Client: The target is a molluscan Complex 1 LYR domain-containing protein, or possibly one domain of it: MNHQYSKALSLYRALIRKGHTLRLTDKDFYLKRVRKEFEKNRNLADEAQIQKCIEKGEELMKRDNIM

The starting antibody Fv, numbered sequentially along each chain, is: VH: QVQLPESGPRLVKPSETLSLTCSVSGESISSSSYYWTWIRQHPGKGLEWIGNIYYSGSTNYSPSLKTRLTISIDTSKNQFYLRLNSATAADTAVYYCARADSFFFGSFRFNPGMDVWGQGTTVTVSS VL: DIVMTQSPLSLPVTPGEPASISCRSSQSDPEIRDGKLVDWYLQKPGQSPQLLIYLIDIPYSGVPDRFSGSGSGTYFTLKISRVEAEDVGVYYCMQSFQGLSTFGQGTKVEIK

Modelled complex:
């Protein structure tokens, strides 16, 4: 496993954990959105593209903190 | 509510094909969020993962069953299927279908979190 | 092929006491030690299995706080801080990696 994969896995787990703190009416949509975003990036091979995917995930965590 | 009832013949003769259907209700099977999974449990024994299918038709099979196993999907019927060729008495079990999360990153893929299960259907392979 | 080995296989408990179940993966390759995801399932008598913990340590919705998961590498643990009578059944770990999944053999928890 390379370092960016470990970071992406940790980010995914953090996003899923946050989803379970949401109200039931929001949770299903949020969790499906997280999975869809990771699926959109399933074929990333370039380190710069992988880093941008991680940054998008980290930004998603920040938006949920506002609410 | 999402429900995953299993159906198919309860009795299968040796050497014939064991065939089961999982009918998905309450959600579309055409979802990038999930793998659709088959699991079985022999009498008095533990759970055995059989394989799964993604809505695109991509499959993963247990190495021990791979040579006899076909899993397929029909998104227009919201169903997925198990076929196990050349059945023997060792295939007697309760068969479950389940929904698992999908997670991808680069070449890695994972299917954790089977959060919805069917009730199970008993299949007996006997003369 | 990957084997998930659970310990103990049988776990008699007194209500109110803690319980711990371990699960070890035969996949010991150091290059993939951090890429294994482990779930925990409970099958109560006469029921379909139900998800308790997934992604190693994340409780599924509605799972009581007394259940927790931990681990990394090849070794993973489910803990019940205070066992209740409704917790009886068979507990399974399951490893997920590269599209394949493997259950452990199960741990039967029962009131002694």
């Amino acid at each position: 496993m390379n370092h960016q994969y470990s970071k992406a896995l940790s980010l995914y787990r953090a996003l899923i954990r946050k989803g379970h703190t949401l109200r039931l009416t929001d949770k299903d949509f949020y969790l499906k959105r997280v999975r869809k975003e990771f699926e959109k990036n399933r074929n990333l091979a370039d380190e710069a593209q992988i880093q941008k995917c991680i940054e998008k995930g980290e930004e998603l965590m920040k938006r949920d903190n506002i609410m | 509510q999402v429900q995953l009832p299993e159906s198919g013949p309860r009795l299968v003769k040796p050497s014939e094909t064991l065939s089961l259907t999982c009918s998905v209700s309450g959600e579309s099977i055409s979802s990038s969020s999930y793998y659709w999974t088959w699991i079985r449990q022999h009498p008095g024994k533990g759970l055995e993962w059989i394989g799964n299918i993604y809505y695109s038709g991509s499959t993963n099979y247990s190495p021990s069953l791979k040579t006899r196993l076909t899993i397929s999907i029909d998104t227009s019927k919201n169903q997925f299927y198990l076929r196990l060729n050349s059945a023997t008495a060792a295939d007697t079990a309760v068969y479950y279908c389940a929904r698992a999360d999908s997670f991808f990153f680069g070449s890695f893929r994972f299917n954790p979190g089977m959060d919805v299960w069917g009730q199970g259907t008993t299949v007996t392979v006997s003369s | 092929d990957i084997v998930m080995t659970q310990s103990p296989l049988s776990l008699p408990v007194t209500p109110g006491e803690p319980a711990s179940i371990s699960c070890r993966s035969s996949q010991s390759d150091p290059e993939i030690r951090d890429g294994k995801l482990v779930d925990w399932y409970l099958q109560k008598p006469g029921q379909s299995p139900q998800l308790l913990i997934y992604l190693i340590d994340i409780p599924y919705s509605g799972v009581p706080d007394r259940f927790s998961g931990s681990g990394s590498g090849t070794y993973f643990t489910l803990k019940i801080s205070r066992v209740e009578a409704e917790d009886v059944g068979v507990y399974y770990c399951m490893q997920s990696f590269q599209g394949l999944s493997t259950f452990g053999q199960g741990t039967k928890v029962e009131i002694k």

Where is the site?

Consultant: On a mostly helical surface that mixes greasy residues, such as target Y5, L9, Y12 and I16, with charged ones, such as R13, R35 and E39. All structures and binding effects here are computed, not measured.

Client: What does heavy-chain E27->I/F104->N/F110->W do?

Consultant: It is predicted to be neutral, so the start remains the working design. Heavy-chain N104 trades ring contacts with target E39 and R42 for a hydrogen bond to E39, W110 lies against target L9 instead of Y5, and I27 makes no lasting contact.

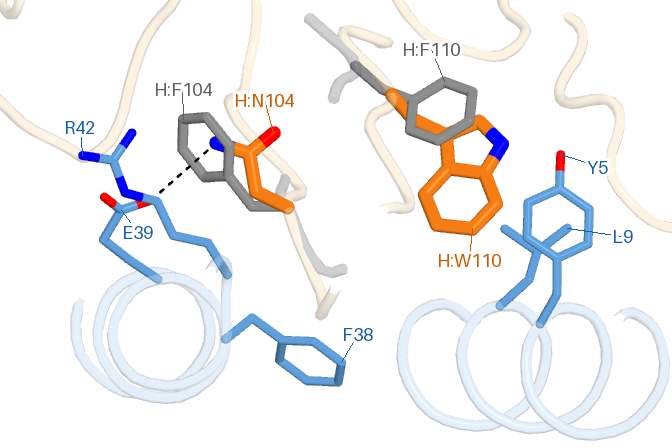
Heavy-chain F104->N/F110->W near target Y5, L9, E39 and R42, with old side chains gray, new ones orange and target residues blue. These views use one predicted model apiece and draw its polar contacts as dashes; the description keeps to bonds found in a majority of the models.

Client: And heavy-chain E27->G/G106->W with light-chain D57->I?

Consultant: That mutant is predicted to be strongly deleterious, and its placement is uncertain. Light-chain isoleucine cannot replace D57's salt bridges to target R13 and R17. Tryptophan may also crowd the CDR-H3 loop, where heavy-chain G106 makes a backbone hydrogen bond with target R42.

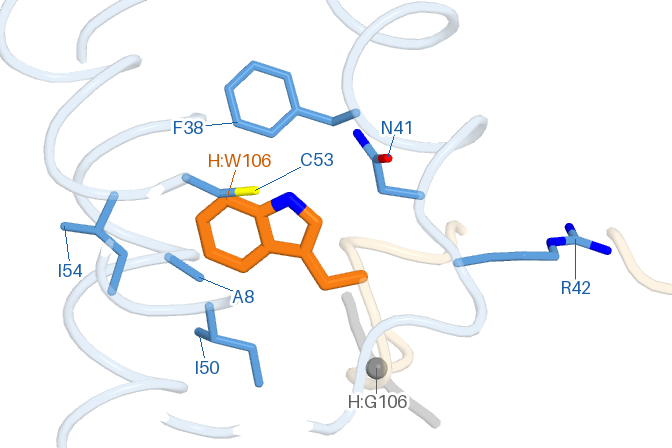
Heavy-chain G106->W near target N41, R42 and I50.

Client: How about heavy-chain F108->Y with light-chain G35->H/Y54->E?

Consultant: The predicted effect is neutral. Heavy-chain Y108 stays against target Y5 and adds a hydrogen bond to N2, while light-chain H35 gains one to target S6. Light-chain E54 holds target H20 but loses I16, so gains and losses may cancel.

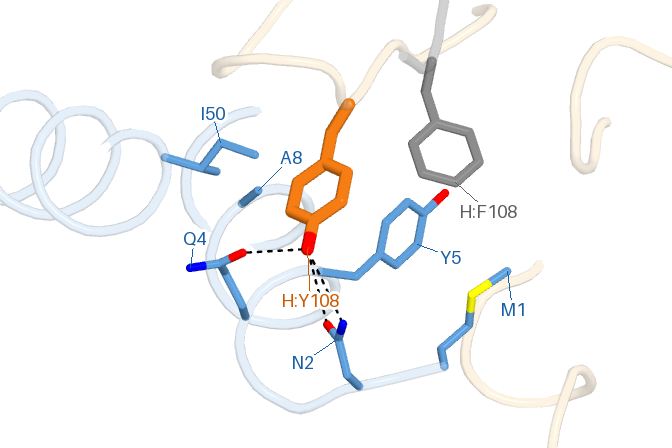
Heavy-chain F108->Y near target N2, Q4 and Y5.

Client: What about heavy-chain S33->P with light-chain Y54->L/S61->Y?

Consultant: This is predicted to be strongly beneficial and becomes the working design. Light-chain L54 only grazes target I16 and H20, and Y61 exchanges hydrogen bonds to target H20 and K27 for contact with L24. Heavy-chain P33 hardly reaches the target, but heavy-chain Y54 and Y55 now hydrogen-bond to target E39. Proline may stiffen CDR-H1 and help position them, though no replacement is isolated.

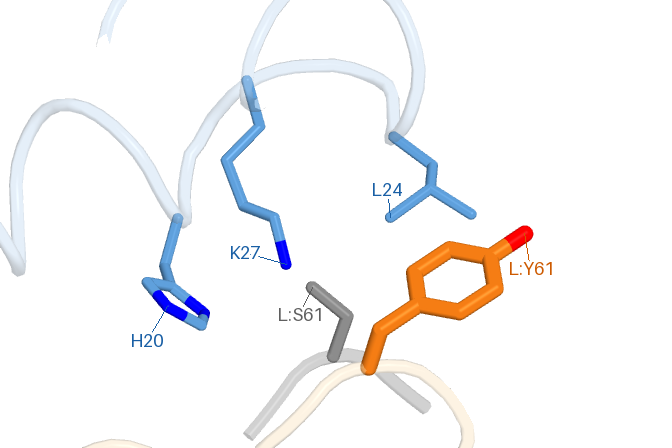
Light-chain S61->Y near target H20, L24 and K27.

Client: Heavy-chain D101->H with light-chain L54->Y?

Consultant: It is predicted to be deleterious. Light-chain Y54 regains target I16 and H20, but heavy-chain H101 gives up aspartate's hydrogen bond to target Y12 and reduces its R35 salt bridge to a hydrogen bond. The antibody also shifts, and heavy-chain Y55 loses target E39.

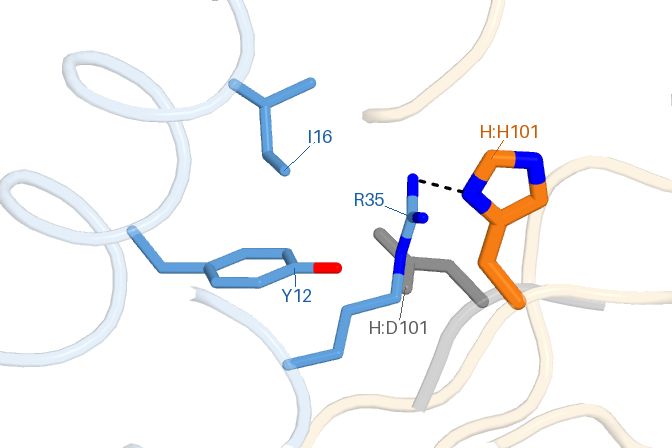
Heavy-chain D101->H near target Y12 and R35.

Client: And heavy-chain P33->S/D101->H?

Consultant: The pair is predicted to be strongly deleterious. The salt bridge to target R35 goes again, heavy-chain S33 makes no lasting contact, and heavy-chain Y54 and Y55 lose contacts with target E39. That fits a supporting role for proline.

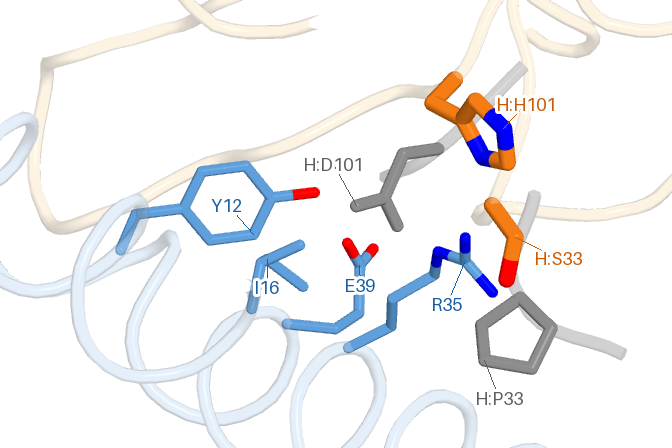
Heavy-chain P33->S/D101->H near target Y12, R35 and E39.

Client: What of heavy-chain G106->V with light-chain I32->W?

Consultant: A large deleterious effect is predicted. Heavy-chain V106 presses against target L44, I50 and C53, which glycine only skims, and light-chain W32 reaches target Y5. However, heavy-chain F105 loses target Y12 and Y55 loses target E39. The added bulk may displace more useful contacts.

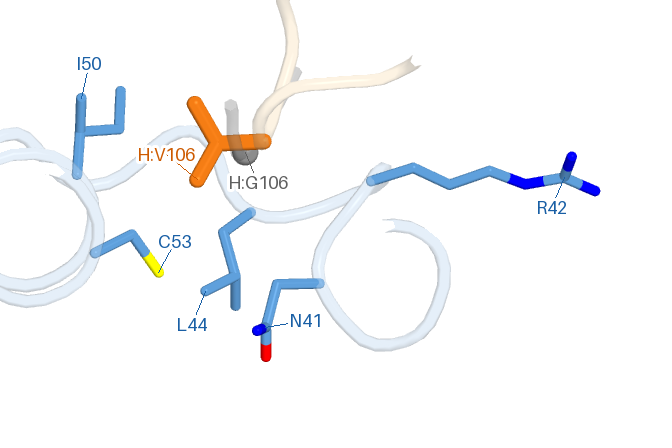
Heavy-chain G106->V near target L44, I50 and C53.

Client: Heavy-chain Y54->F with light-chain I32->R/G35->D?

Consultant: This mutant is predicted to be deleterious. Without its hydroxyl, heavy-chain F54 cannot hydrogen-bond to target E39, and it only brushes E39 and R42. That is a plausible cause, since both light-chain positions make little contact before or after.

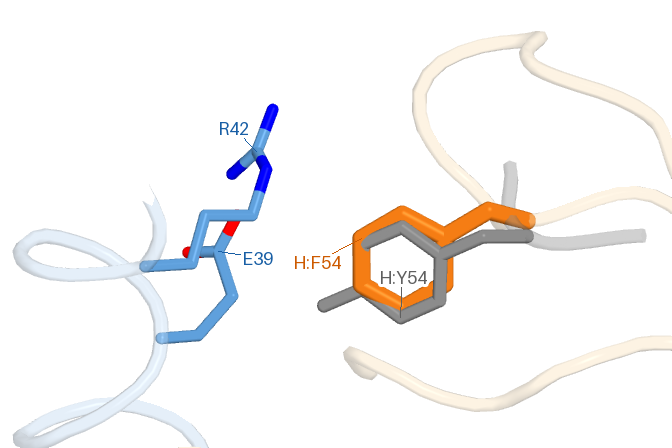
Heavy-chain Y54->F near target E39 and R42.

Client: How does heavy-chain F103->Y with light-chain L54->F fare?

Consultant: It is predicted to be strongly deleterious. Heavy-chain F103 nestles among target Y12, L15, V34, R35 and F38. Tyrosine exchanges L15 for I16, and its hydroxyl may suit this largely greasy pocket poorly. Light-chain F54 gains firmer contact with target I16 and H20, but heavy-chain Y55 loses target E39.

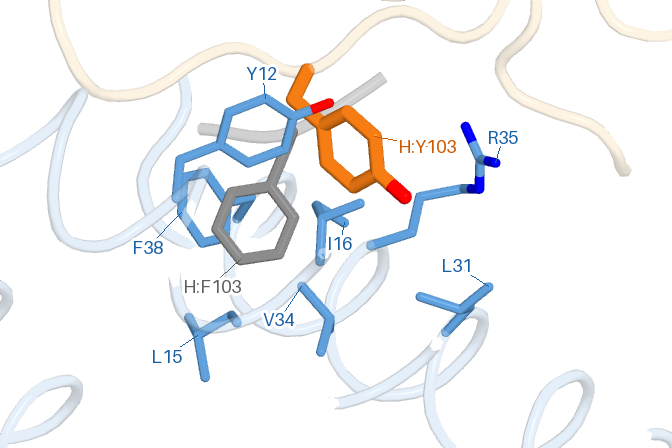
Heavy-chain F103->Y near target Y12, L15, V34 and F38.

Client: And heavy-chain S102->E/F103->N/G106->V?

Consultant: The prediction is strongly deleterious, with no reliable placement to inspect. Heavy-chain S102 only grazes target R35 beforehand, so the likelier causes are a small polar residue in the F103 pocket and bulk at 106.

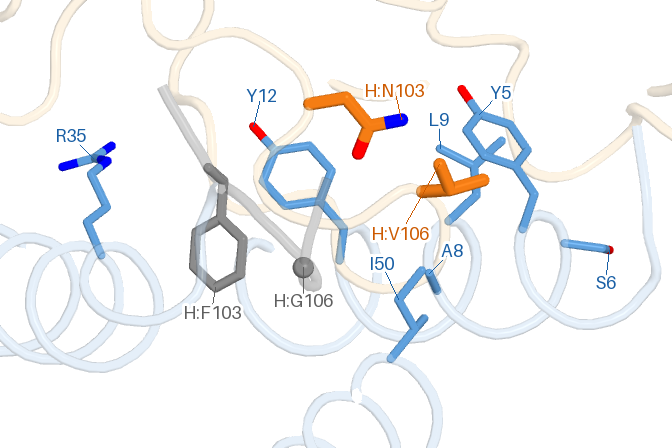
Heavy-chain F103->N/G106->V, laid onto the working design's pose, near target Y12, R35 and I50.

Client: Heavy-chain F103->L/S107->R?

Consultant: These replacements are predicted to be strongly deleterious. Heavy-chain R107 keeps the backbone hydrogen bond to target L44 and adds contact with M1. Heavy-chain L103 is still hydrophobic but no longer reaches target L15, suggesting that shape matters too.

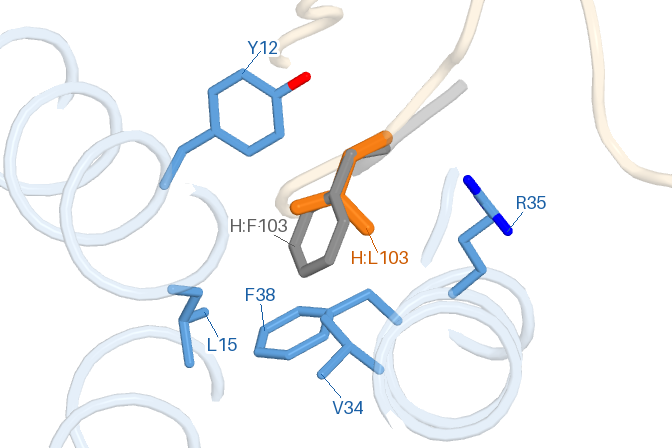
Heavy-chain F103->L near target Y12, L15 and F38.

Client: What about heavy-chain Y54->H/F104->E with light-chain Y61->S?

Consultant: That is predicted to be deleterious. Heavy-chain H54 keeps the hydrogen bond to target E39 but loses tyrosine's packing. Heavy-chain E104, replacing a ring against target R42, forms a salt bridge there but sits near E39, which probably repels it. Light-chain S61 trades target L24 for hydrogen bonds to H20 and K27.

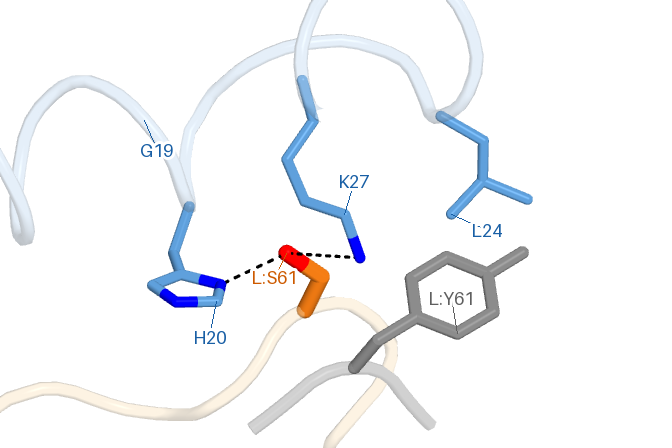
Light-chain Y61->S near target H20, L24 and K27.

Client: Heavy-chain F103->Y with light-chain Y61->W?

Consultant: It is predicted to be strongly deleterious. Light-chain W61 extends from target L24 to H20 and K27, and heavy-chain Y103 hydrogen-bonds to target R35. Yet L15 is lost again, as is heavy-chain D101's bond to target Y12. Position 103 is the recurring suspect, though it never changes alone.

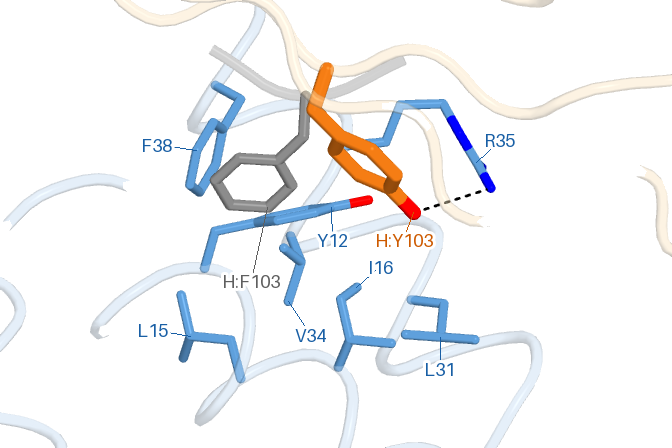
Heavy-chain F103->Y near target L15, I16 and R35.

Client: And heavy-chain R109->S with light-chain L54->Y?

Consultant: This mutant is predicted to be beneficial and becomes the working design. Light-chain Y54 rests against target I16 and hydrogen-bonds to H20, both only grazed by leucine. Heavy-chain 109 hardly meets target Y5 either way, so contacts do not explain any contribution from it. The same tyrosine appears in a deleterious mutant, so context seems to matter.

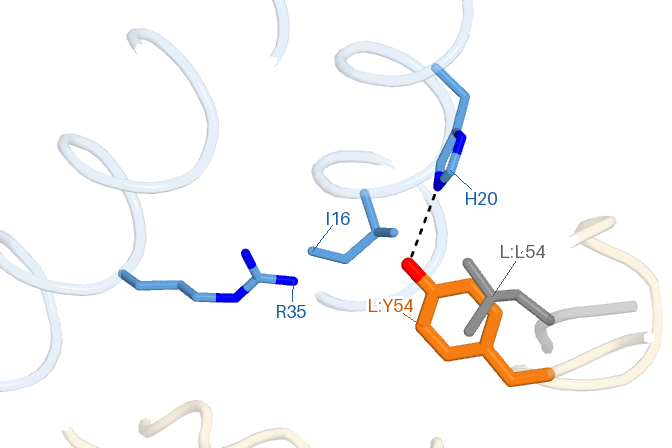
Light-chain L54->Y near target I16 and H20.

Client: How about heavy-chain D101->H/P112->N with light-chain Y61->S?

Consultant: The combination is predicted to be beneficial and is carried forward. Heavy-chain H101 lies against target R35, giving up the salt bridge and the hydrogen bond to Y12. Heavy-chain N112 now supplies a bond to Y12, where proline only packs, and the heavy-chain S102 backbone bonds to R35. This compensation may explain why histidine fares better here. Light-chain S61 lets go of target H20 and K27.

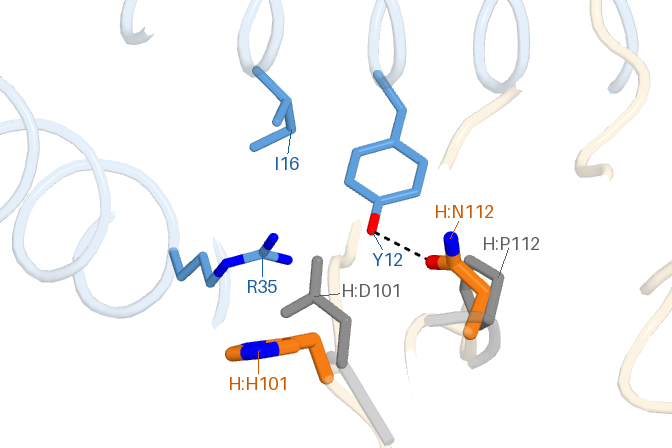
Heavy-chain D101->H/P112->N near target Y12 and R35.

Client: Which design is best overall?

Consultant: That last mutant, predicted to be far better than the start. It carries heavy-chain S33->P/D101->H/R109->S/P112->N, with the light chain back at its starting sequence: VH: QVQLPESGPRLVKPSETLSLTCSVSGESISSSPYYWTWIRQHPGKGLEWIGNIYYSGSTNYSPSLKTRLTISIDTSKNQFYLRLNSATAADTAVYYCARAHSFFFGSFSFNNGMDVWGQGTTVTVSS VL: DIVMTQSPLSLPVTPGEPASISCRSSQSDPEIRDGKLVDWYLQKPGQSPQLLIYLIDIPYSGVPDRFSGSGSGTYFTLKISRVEAEDVGVYYCMQSFQGLSTFGQGTKVEIK

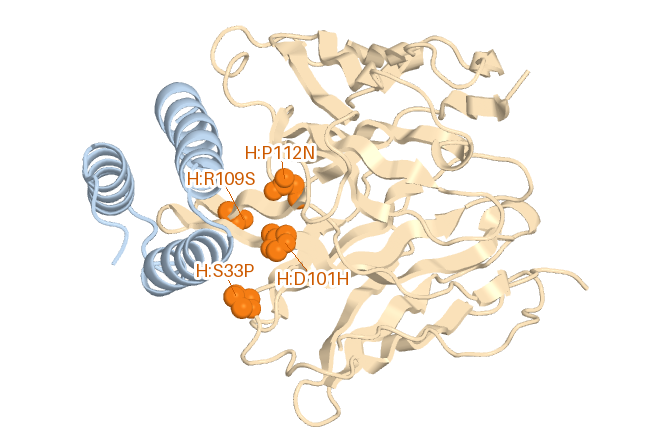
The final complex, with the target pale blue, the binder pale orange and side chains that differ from the start as orange spheres.

Client: So what does this target want?

Consultant: The predictions favor an aromatic CDR-H3 on its greasy helices: heavy-chain F103 among target Y12, L15, V34 and F38, F105 beside it, and F108 and F110 against target Y5. Around that core, they favor heavy-chain Y54 and Y55 bonding to target E39, heavy-chain P33, and a hydrogen-bond partner for target Y12. Light-chain D57 supplies an acid for target R13 and R17, while light-chain Y54, L55 and I58 cover target I16.

They disfavor replacing heavy-chain F103, enlarging G106, removing the Y54 hydroxyl or putting an acid at 104 beside target E39. Because replacements always come in groups, each of these preferences is an inference.